Scientist: The starting design is a 93-residue minibinder against 4a-hydroxytetrahydrobiopterin dehydratase from Flavobacteriales.

Target: MSTSKGWSEEQGRLRKELNFKNFEMAVDYINKVAQLAEQHNHHPKIINTYNQVNLELWTHDENAITELDWKLAKAIDELDVNFE

Starting binder: GPPEVEVEFEFPKATAEFGKKIIEAFAADNFDVKTVEKLLKLVSDADKVKLYKLKDGSFILIATKGDITRKYTIRFDKNGYPTIILEIKKNSQ

Structure prediction before any mutation:
């Protein structure tokens, strides 16, 4: 079972931290997030430190948060339901 | 510039041969096989994979599928715990 904090807005980016029981679950989650990003043609920065995953979403061309970031964040949150 | 490259591998598709080369590179550094297996899972569906082993002890794994490139920057702390930075880019025309 995983835990997560909600999205925060910092320095023009959406950020989310998730903690998983083990590295395997964190890797599985990363892969699912990457697949969503590819489907949305909108790409987060994903940082994994063993059991912890940090996500950063922003629109590079705007150097800011846009509706595309919130749309991807909503899709990612739907994944989080399956891991709580 | 980037850290000096120590070892480079390139494969036209993630395969058993690619996995073998990854294991050999990590075994030289006494790295955990289970962690290698999880890293291989990250790129199992790629069309082409490149691996760079850098002299600072880090790895860069570049996986391409269609027009999407995933770049994994992988570093290990002194306890052997990995940190992975994943950047995804759509290839431009």
């Amino acid at each position: 079972m995983s835990t997560s904090k909600g999205w925060s807005e910092e320095q023009g980016r959406l950020r989310k931290e998730l903690n998983f029981k083990n590295f395997e679950m964190a890797v599985d989650y990363i892969n699912k997030v990457a697949q969503l990003a590819e489907q949305h043609n909108h790409h987060p920065k994903i940082i994994n430190t063993y059991n912890q995953v940090n996500l950063e979403l922003w629109t590079h061309d705007e150097n800011a948060i846009t509706e595309l970031d919130w749309k991807l964040a909503k899709a990612i949150d739907e994944l989080d339901v399956n891991f709580e | 510039g980037p850290p000096e490259v120590e070892v480079e591998f390139e494969f036209p598709k993630a395969t058993a041969e690619f996995g073998k080369k990854i294991i050999e590179a990590f075994a030289a550094d006494n790295f955990d096989v289970k962690t290698v297996e999880k890293l291989l899972k990250l790129v199992s569906d790629a069309d082409k994979v490149k691996l760079y082993k850098l002299k600072d002890g880090s790895f860069i794994l570049i996986a391409t599928k269609g027009d999407i490139t995933r770049k994994y920057t992988i570093r290990f702390d002194k306890n052997g715990y990995p940190t992975i930075i994943l950047e995804i880019k759509k290839n431009s025309q």

How does it sit?

Colleague: All structures and binding outcomes here are computed and would need experimental confirmation. The binder's fifth strand pairs with the target's edge, with P82, I84 and L86 making backbone hydrogen bonds to target Y50, N48 and I46. Its second helix covers target F23, E24 and V27, while I68 and R70 on its fourth strand meet target E38. Residues are the binder's unless I call them the target's, and each step mutates the parent sequence, the best design so far.

Scientist: What does L86->V/I88->N do?

Colleague: It is expected to give a weaker binder, so it is dropped. In the parent sequence, L86 rests on target I46, and I88 on target A34 and H43. The variant cannot be placed reliably, but a shorter and a more polar side chain may cover this patch poorly.

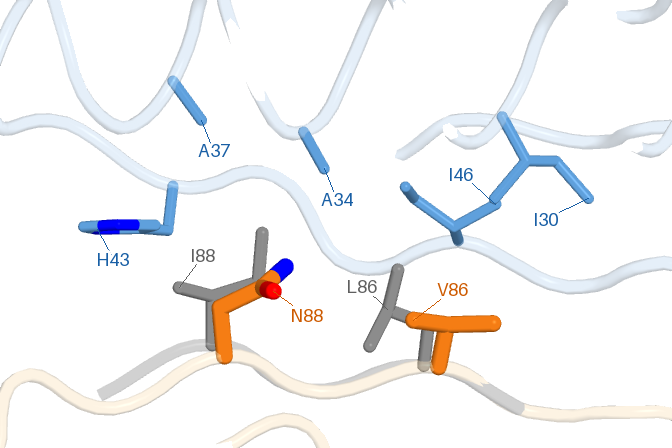
L86->V/I88->N near target A34, H43 and I46, with old side chains gray, new ones orange and target residues blue. These views use one predicted model apiece and draw its polar contacts as dashes; the text follows the consensus of the predictions, so the two can differ.

Scientist: And I68->S/Y81->I/I84->T?

Colleague: A weaker binder is expected again, and the parent sequence stays. The original residues lie against target E38, Y50 and F23, respectively. The new arrangement is uncertain, so lost nonpolar contact is only a plausible cause.

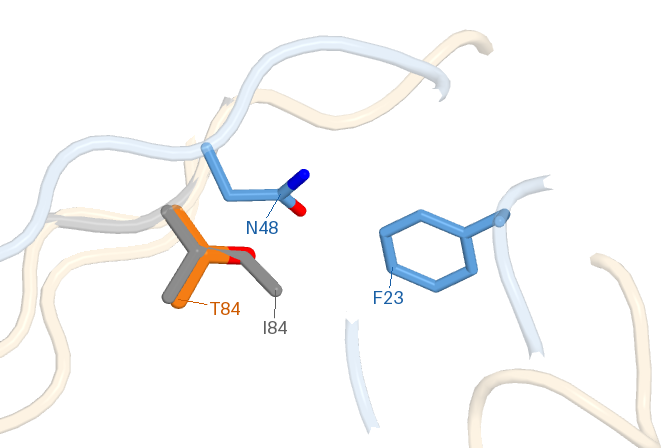
I84->T beside target F23 and N48.

Scientist: What about K38->N/Y81->N/T83->V?

Colleague: This is expected to be a stronger binder and becomes the parent sequence. On the helix, N38 still touches target F23 and E24, while the salt bridge to target E24 passes from K38 to K41. On the strand, N81 stays against target Y50 and position 83 remains marginal. The handover may help, though no mutation is isolated.

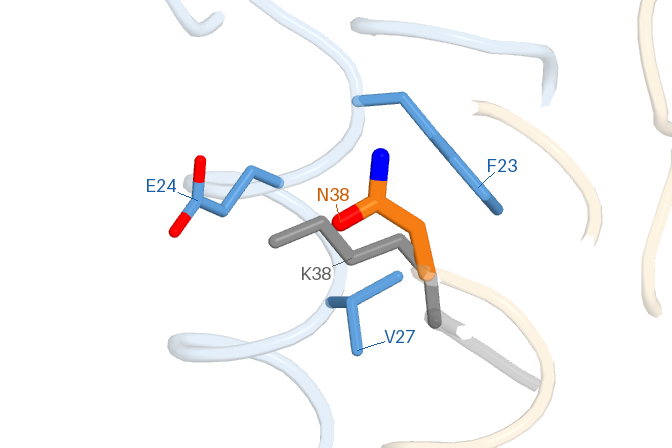
K38->N beside target F23, E24 and V27.

Scientist: How does I88->M/K90->R fare?

Colleague: Both are kept, as a stronger binder is expected. Flexible M88 retains target A34 and H43 and also reaches target E38. Where K90 only grazes the surface, R90 lies against target N41 and hydrogen bonds to it. Together they may secure this end of the strand.

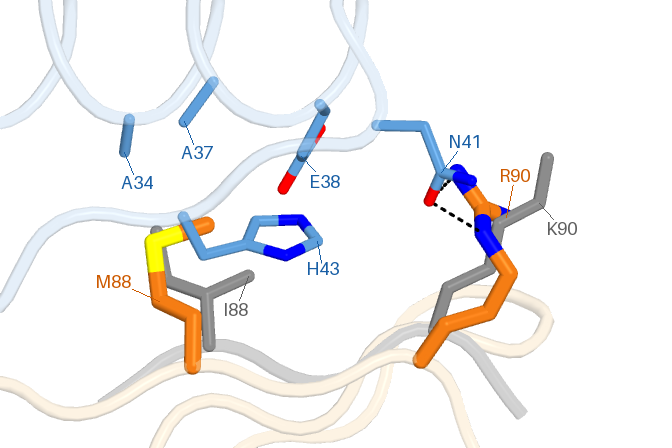
I88->M/K90->R near target A34, E38, N41 and H43.

Scientist: What happens with K41->R/L42->F on the helix?

Colleague: Expected binding is weaker, so neither stays. R41 adds a salt bridge to target D28, and F42 reaches target I30 as well as V27. These added contacts do not explain the decline.

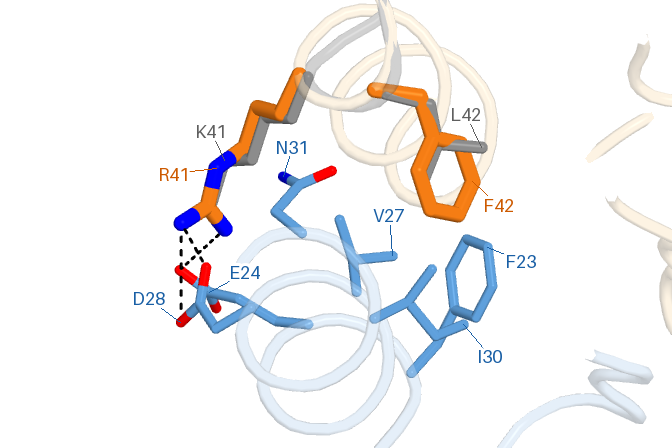
K41->R/L42->F near target E24, V27, D28 and I30.

Scientist: And S44->E/P82->I?

Colleague: The pair is expected to make a stronger binder and carries forward. Loop position 44 has no lasting target contact either way. I82, like proline, touches target F23 and Y50 and keeps the backbone bond, while L39, K41 and N81 lose some packing. Isoleucine may suit a strand better, but the contacts reveal no gain.

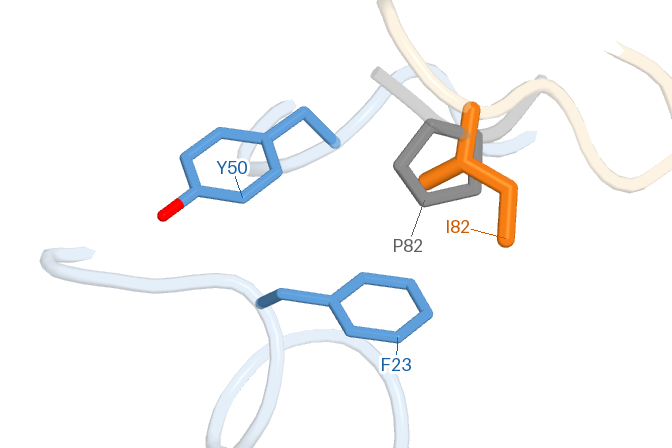
P82->I beside target F23 and Y50.

Scientist: What does I82->P/R90->K give?

Colleague: An expected weaker binder, so I82 and R90 remain. Proline keeps the backbone bond to target Y50 but here loses the packing against it, and lysine gives up the hydrogen bond to target N41. K41 also loses a salt bridge to target D28. Any of these could matter.

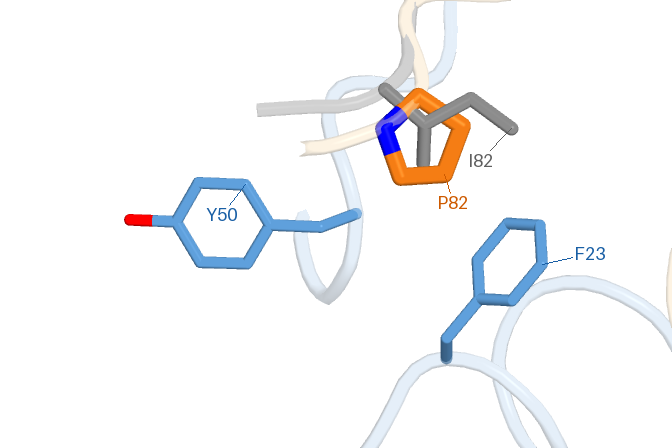
I82->P beside target F23 and Y50.

Scientist: How about I68->N/Y72->E in the fourth strand?

Colleague: That variant is expected to be a far weaker binder and is discarded. Beforehand, I68 leans on target E38 and Y72 just brushes target N31; afterward, no dependable placement emerges. Polar replacements might disturb the interface or the binder's own fold.

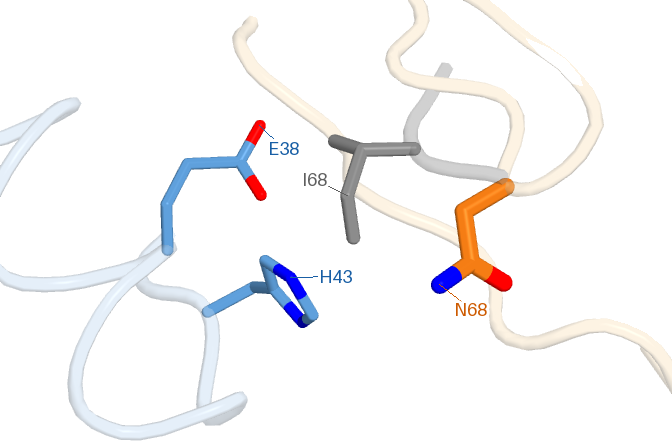
I68->N near target E38 and H43.

Scientist: And K41->R/N81->H/L86->K?

Colleague: A far weaker binder is expected here too, leaving the parent sequence unchanged. K86 keeps its contacts with target I46, but a charge in that nonpolar patch is probably costly. H81 gains contact with target Y50, yet R41 lacks the salt bridge to target E24, R70 loses its bridge to target E38, and M88 leaves target A34.

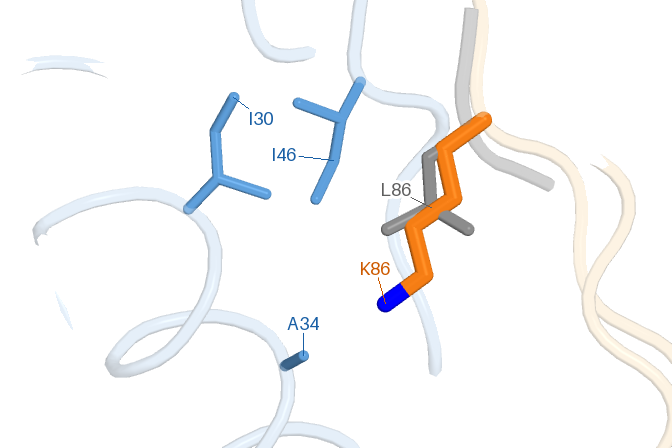
L86->K near target I30, A34 and I46.

Scientist: What comes of V5->P/P12->K/M88->I?

Colleague: Expected binding is about the same, so none is adopted. Loop positions 5 and 12 make no persistent target contact. I88 covers target A34 and H43 as methionine does, suggesting that either nonpolar side chain serves.

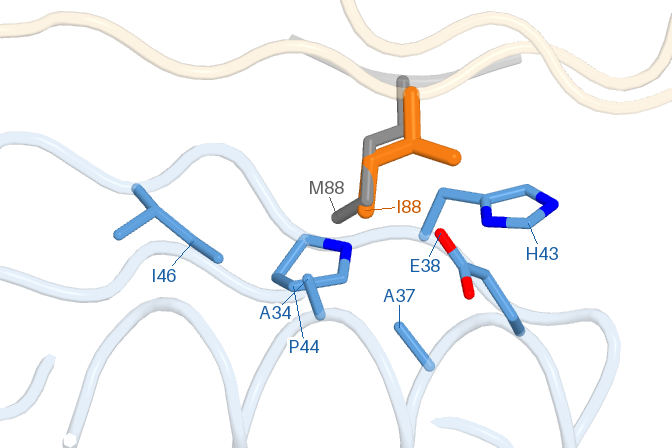
M88->I near target A34, E38 and H43.

Scientist: What about K41->N/I84->A/E87->R?

Colleague: This step is expected to yield a much weaker binder and is set aside. It removes the lysine that bridges to target E24 and D28 and trims the side chain covering target F23; E87 only skims target K45. With no trustworthy new pose, the first two losses are likely but unseparated causes.

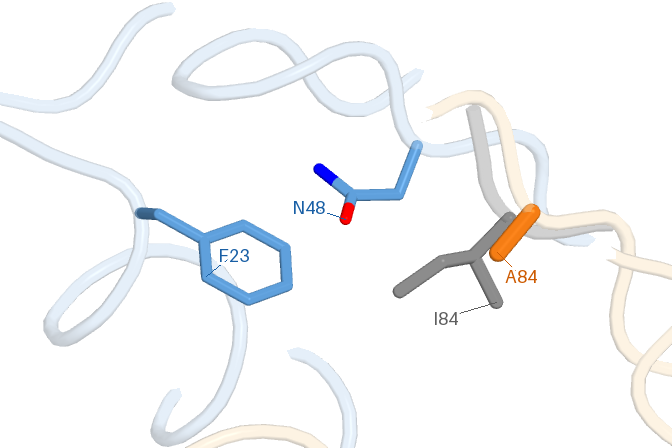
I84->A beside target F23 and N48.

Scientist: And D67->N/M88->I?

Colleague: A comparable binder is expected, and the parent sequence holds. Loop position 67 has no stable target contact, and isoleucine again preserves the packing on target A34 and H43.

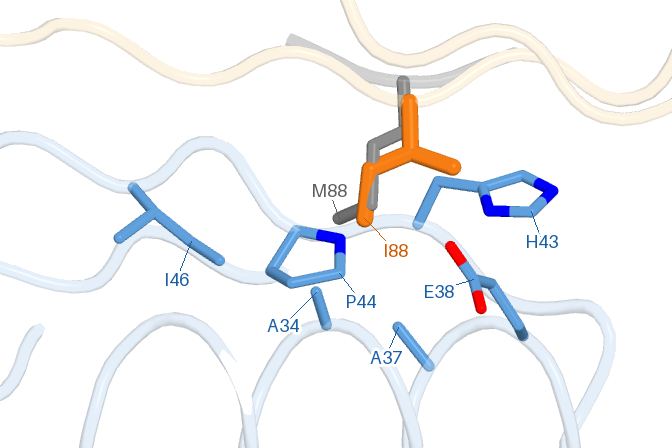
M88->I with target A34, A37 and H43.

Scientist: How does N38->K/M88->I/R90->K compare?

Colleague: It is expected to be a weaker binder and is not kept. K38 touches target E24 but no longer F23, K41 loses both salt bridges, and K90 lacks the hydrogen bond to target N41. Since I88 is tolerated in other steps, the lysines are the likelier cause.

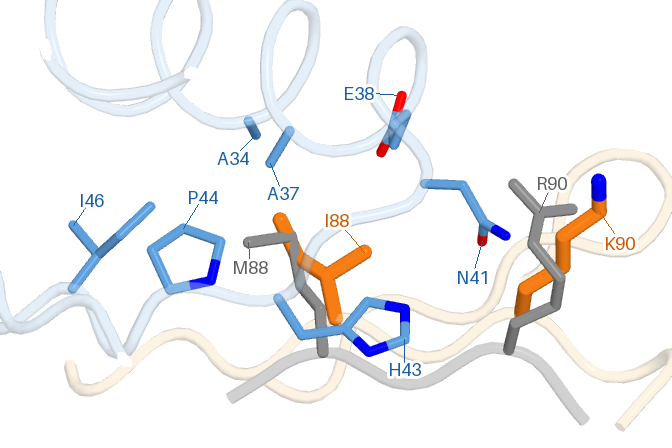
M88->I/R90->K near target A34, N41 and H43.

Scientist: What does N38->V/V83->T do?

Colleague: It leaves expected binding about level, so the parent sequence stands. V38 adds target V27 to its contacts with target F23 and E24, and T83 turns a glancing contact into a hydrogen bond with target T49. Extra contacts need not bring a net benefit.

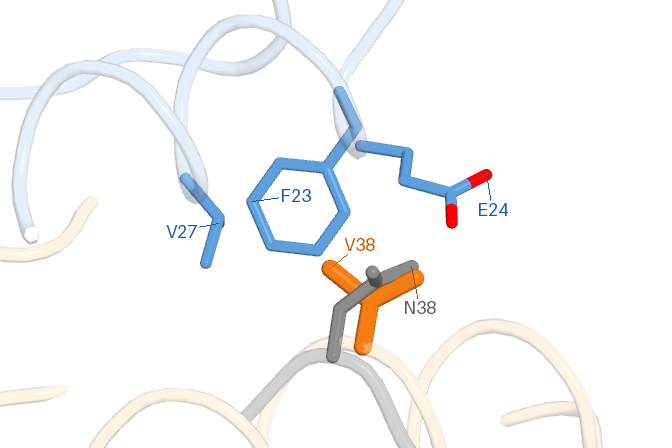
N38->V beside target F23, E24 and V27.

Scientist: And I85->F/R90->F along the fifth strand?

Colleague: The expectation is a weaker binder, so both are dropped. F85 sits on target I47 as isoleucine does. F90 lies against target E38 and H43, but its ring cannot replace arginine's hydrogen bond to target N41, which may account for the loss.

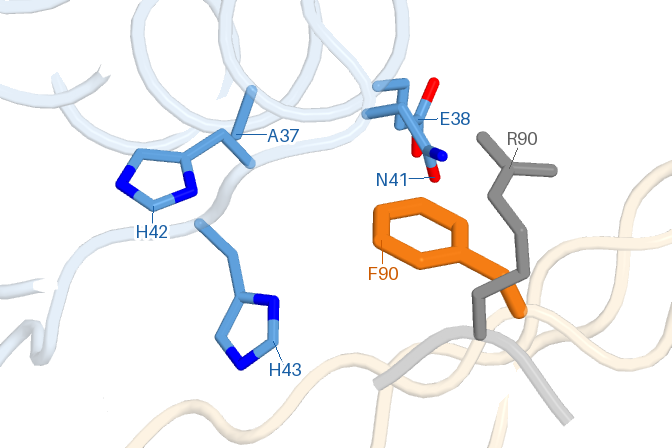
R90->F near target E38, N41 and H43.

Scientist: What about E4->I/E37->R?

Colleague: A stronger binder is expected, making this the parent sequence. Neither loop position 4 nor helix position 37 touches the target consistently, before or after, although R90 gains a hydrogen bond to the backbone of target E38. Shedding negative charge might suit this acidic face, but direct contacts leave the gain unexplained.

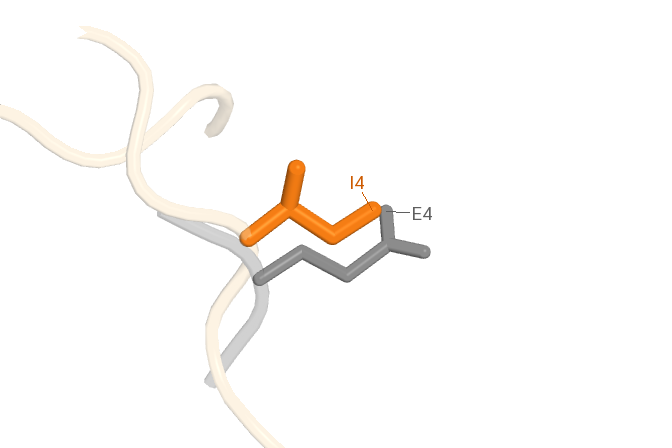
E4->I, with no target residue near enough to draw.

Scientist: How does N38->L/I82->P turn out?

Colleague: It is expected to be a weaker binder, so N38 and I82 stay. Both positions keep their target partners, but K41 loses its salt bridge to target E24. Proline at 82 again accompanies a decline, perhaps because it fits the strand less well.

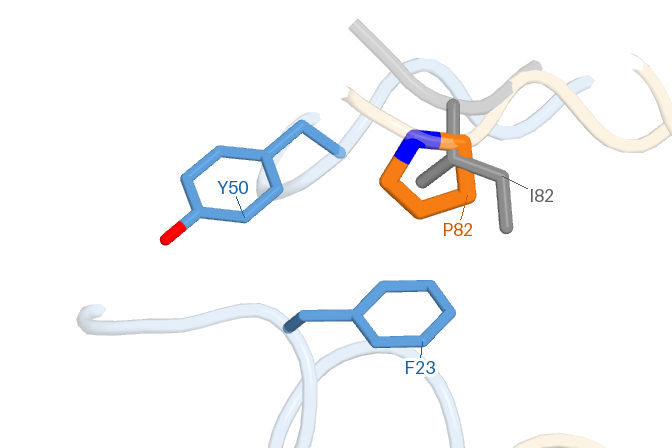
I82->P with target F23 and Y50.

Scientist: And L39->I/F76->L?

Colleague: These are expected to produce a stronger binder and are retained. Helix position 39 goes from brushing target F23 to no regular contact, and position 76 in the fourth strand has none either way. The interface offers no explanation; the binder's internal packing may be adjusting.

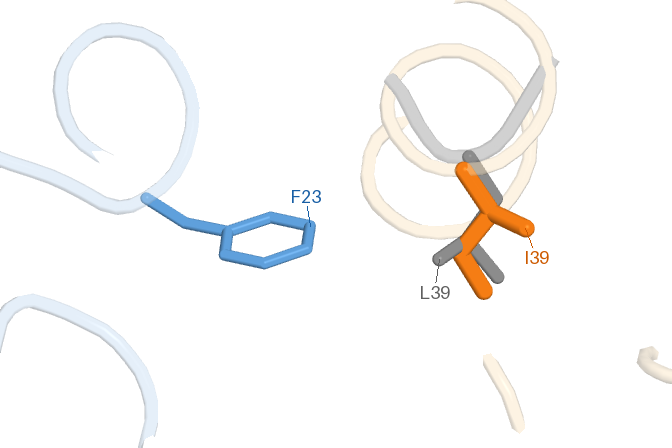
L39->I near target F23.

Scientist: What does I82->V/L86->F bring?

Colleague: Little change in expected binding, so neither is taken up. V82 preserves the contacts with target F23 and Y50, and F86 keeps target I46 while reaching target A34. Lost contacts between K41 and target D28, and between I85 and target I47, may offset that addition.

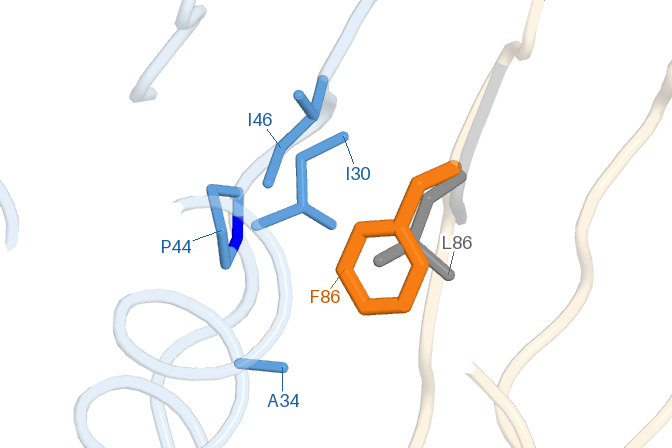
L86->F near target I30, A34 and I46.

Scientist: Which design is best overall?

Colleague: The one carrying E4->I/E37->R/K38->N/L39->I/S44->E/F76->L/Y81->N/P82->I/T83->V/I88->M/K90->R. It is expected to be a far stronger binder than the start, and its interface is modelled with confidence.

Final binder: GPPIVEVEFEFPKATAEFGKKIIEAFAADNFDVKTVRNILKLVEDADKVKLYKLKDGSFILIATKGDITRKYTIRLDKNGNIVIILEMKRNSQ

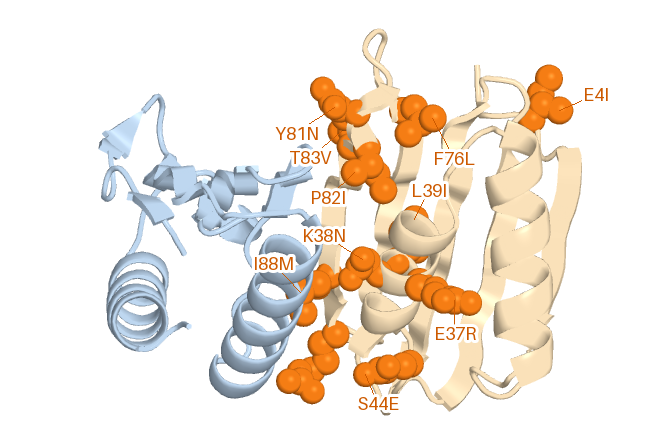
The final complex, with the target pale blue, the binder pale orange and side chains that differ from the start as orange spheres.

Scientist: So what does this target want from a binder?

Colleague: The predictions favor a strand whose backbone pairs with target I46, N48 and Y50, backed by nonpolar side chains: I82 and I84 over target F23, L86 on target I46, and methionine or isoleucine at 88 against target A34 and H43. Around that core, they favor K41 bridging to target E24 and D28, a small neutral residue at 38, I68 and R70 at target E38, and R90 hydrogen bonding to target N41.

Because the mutations come in groups, the cautions are inferences: avoid polar or charged replacements at 68, 86 and 88, smaller side chains at 84, proline at 82, and replacing K41 or R90.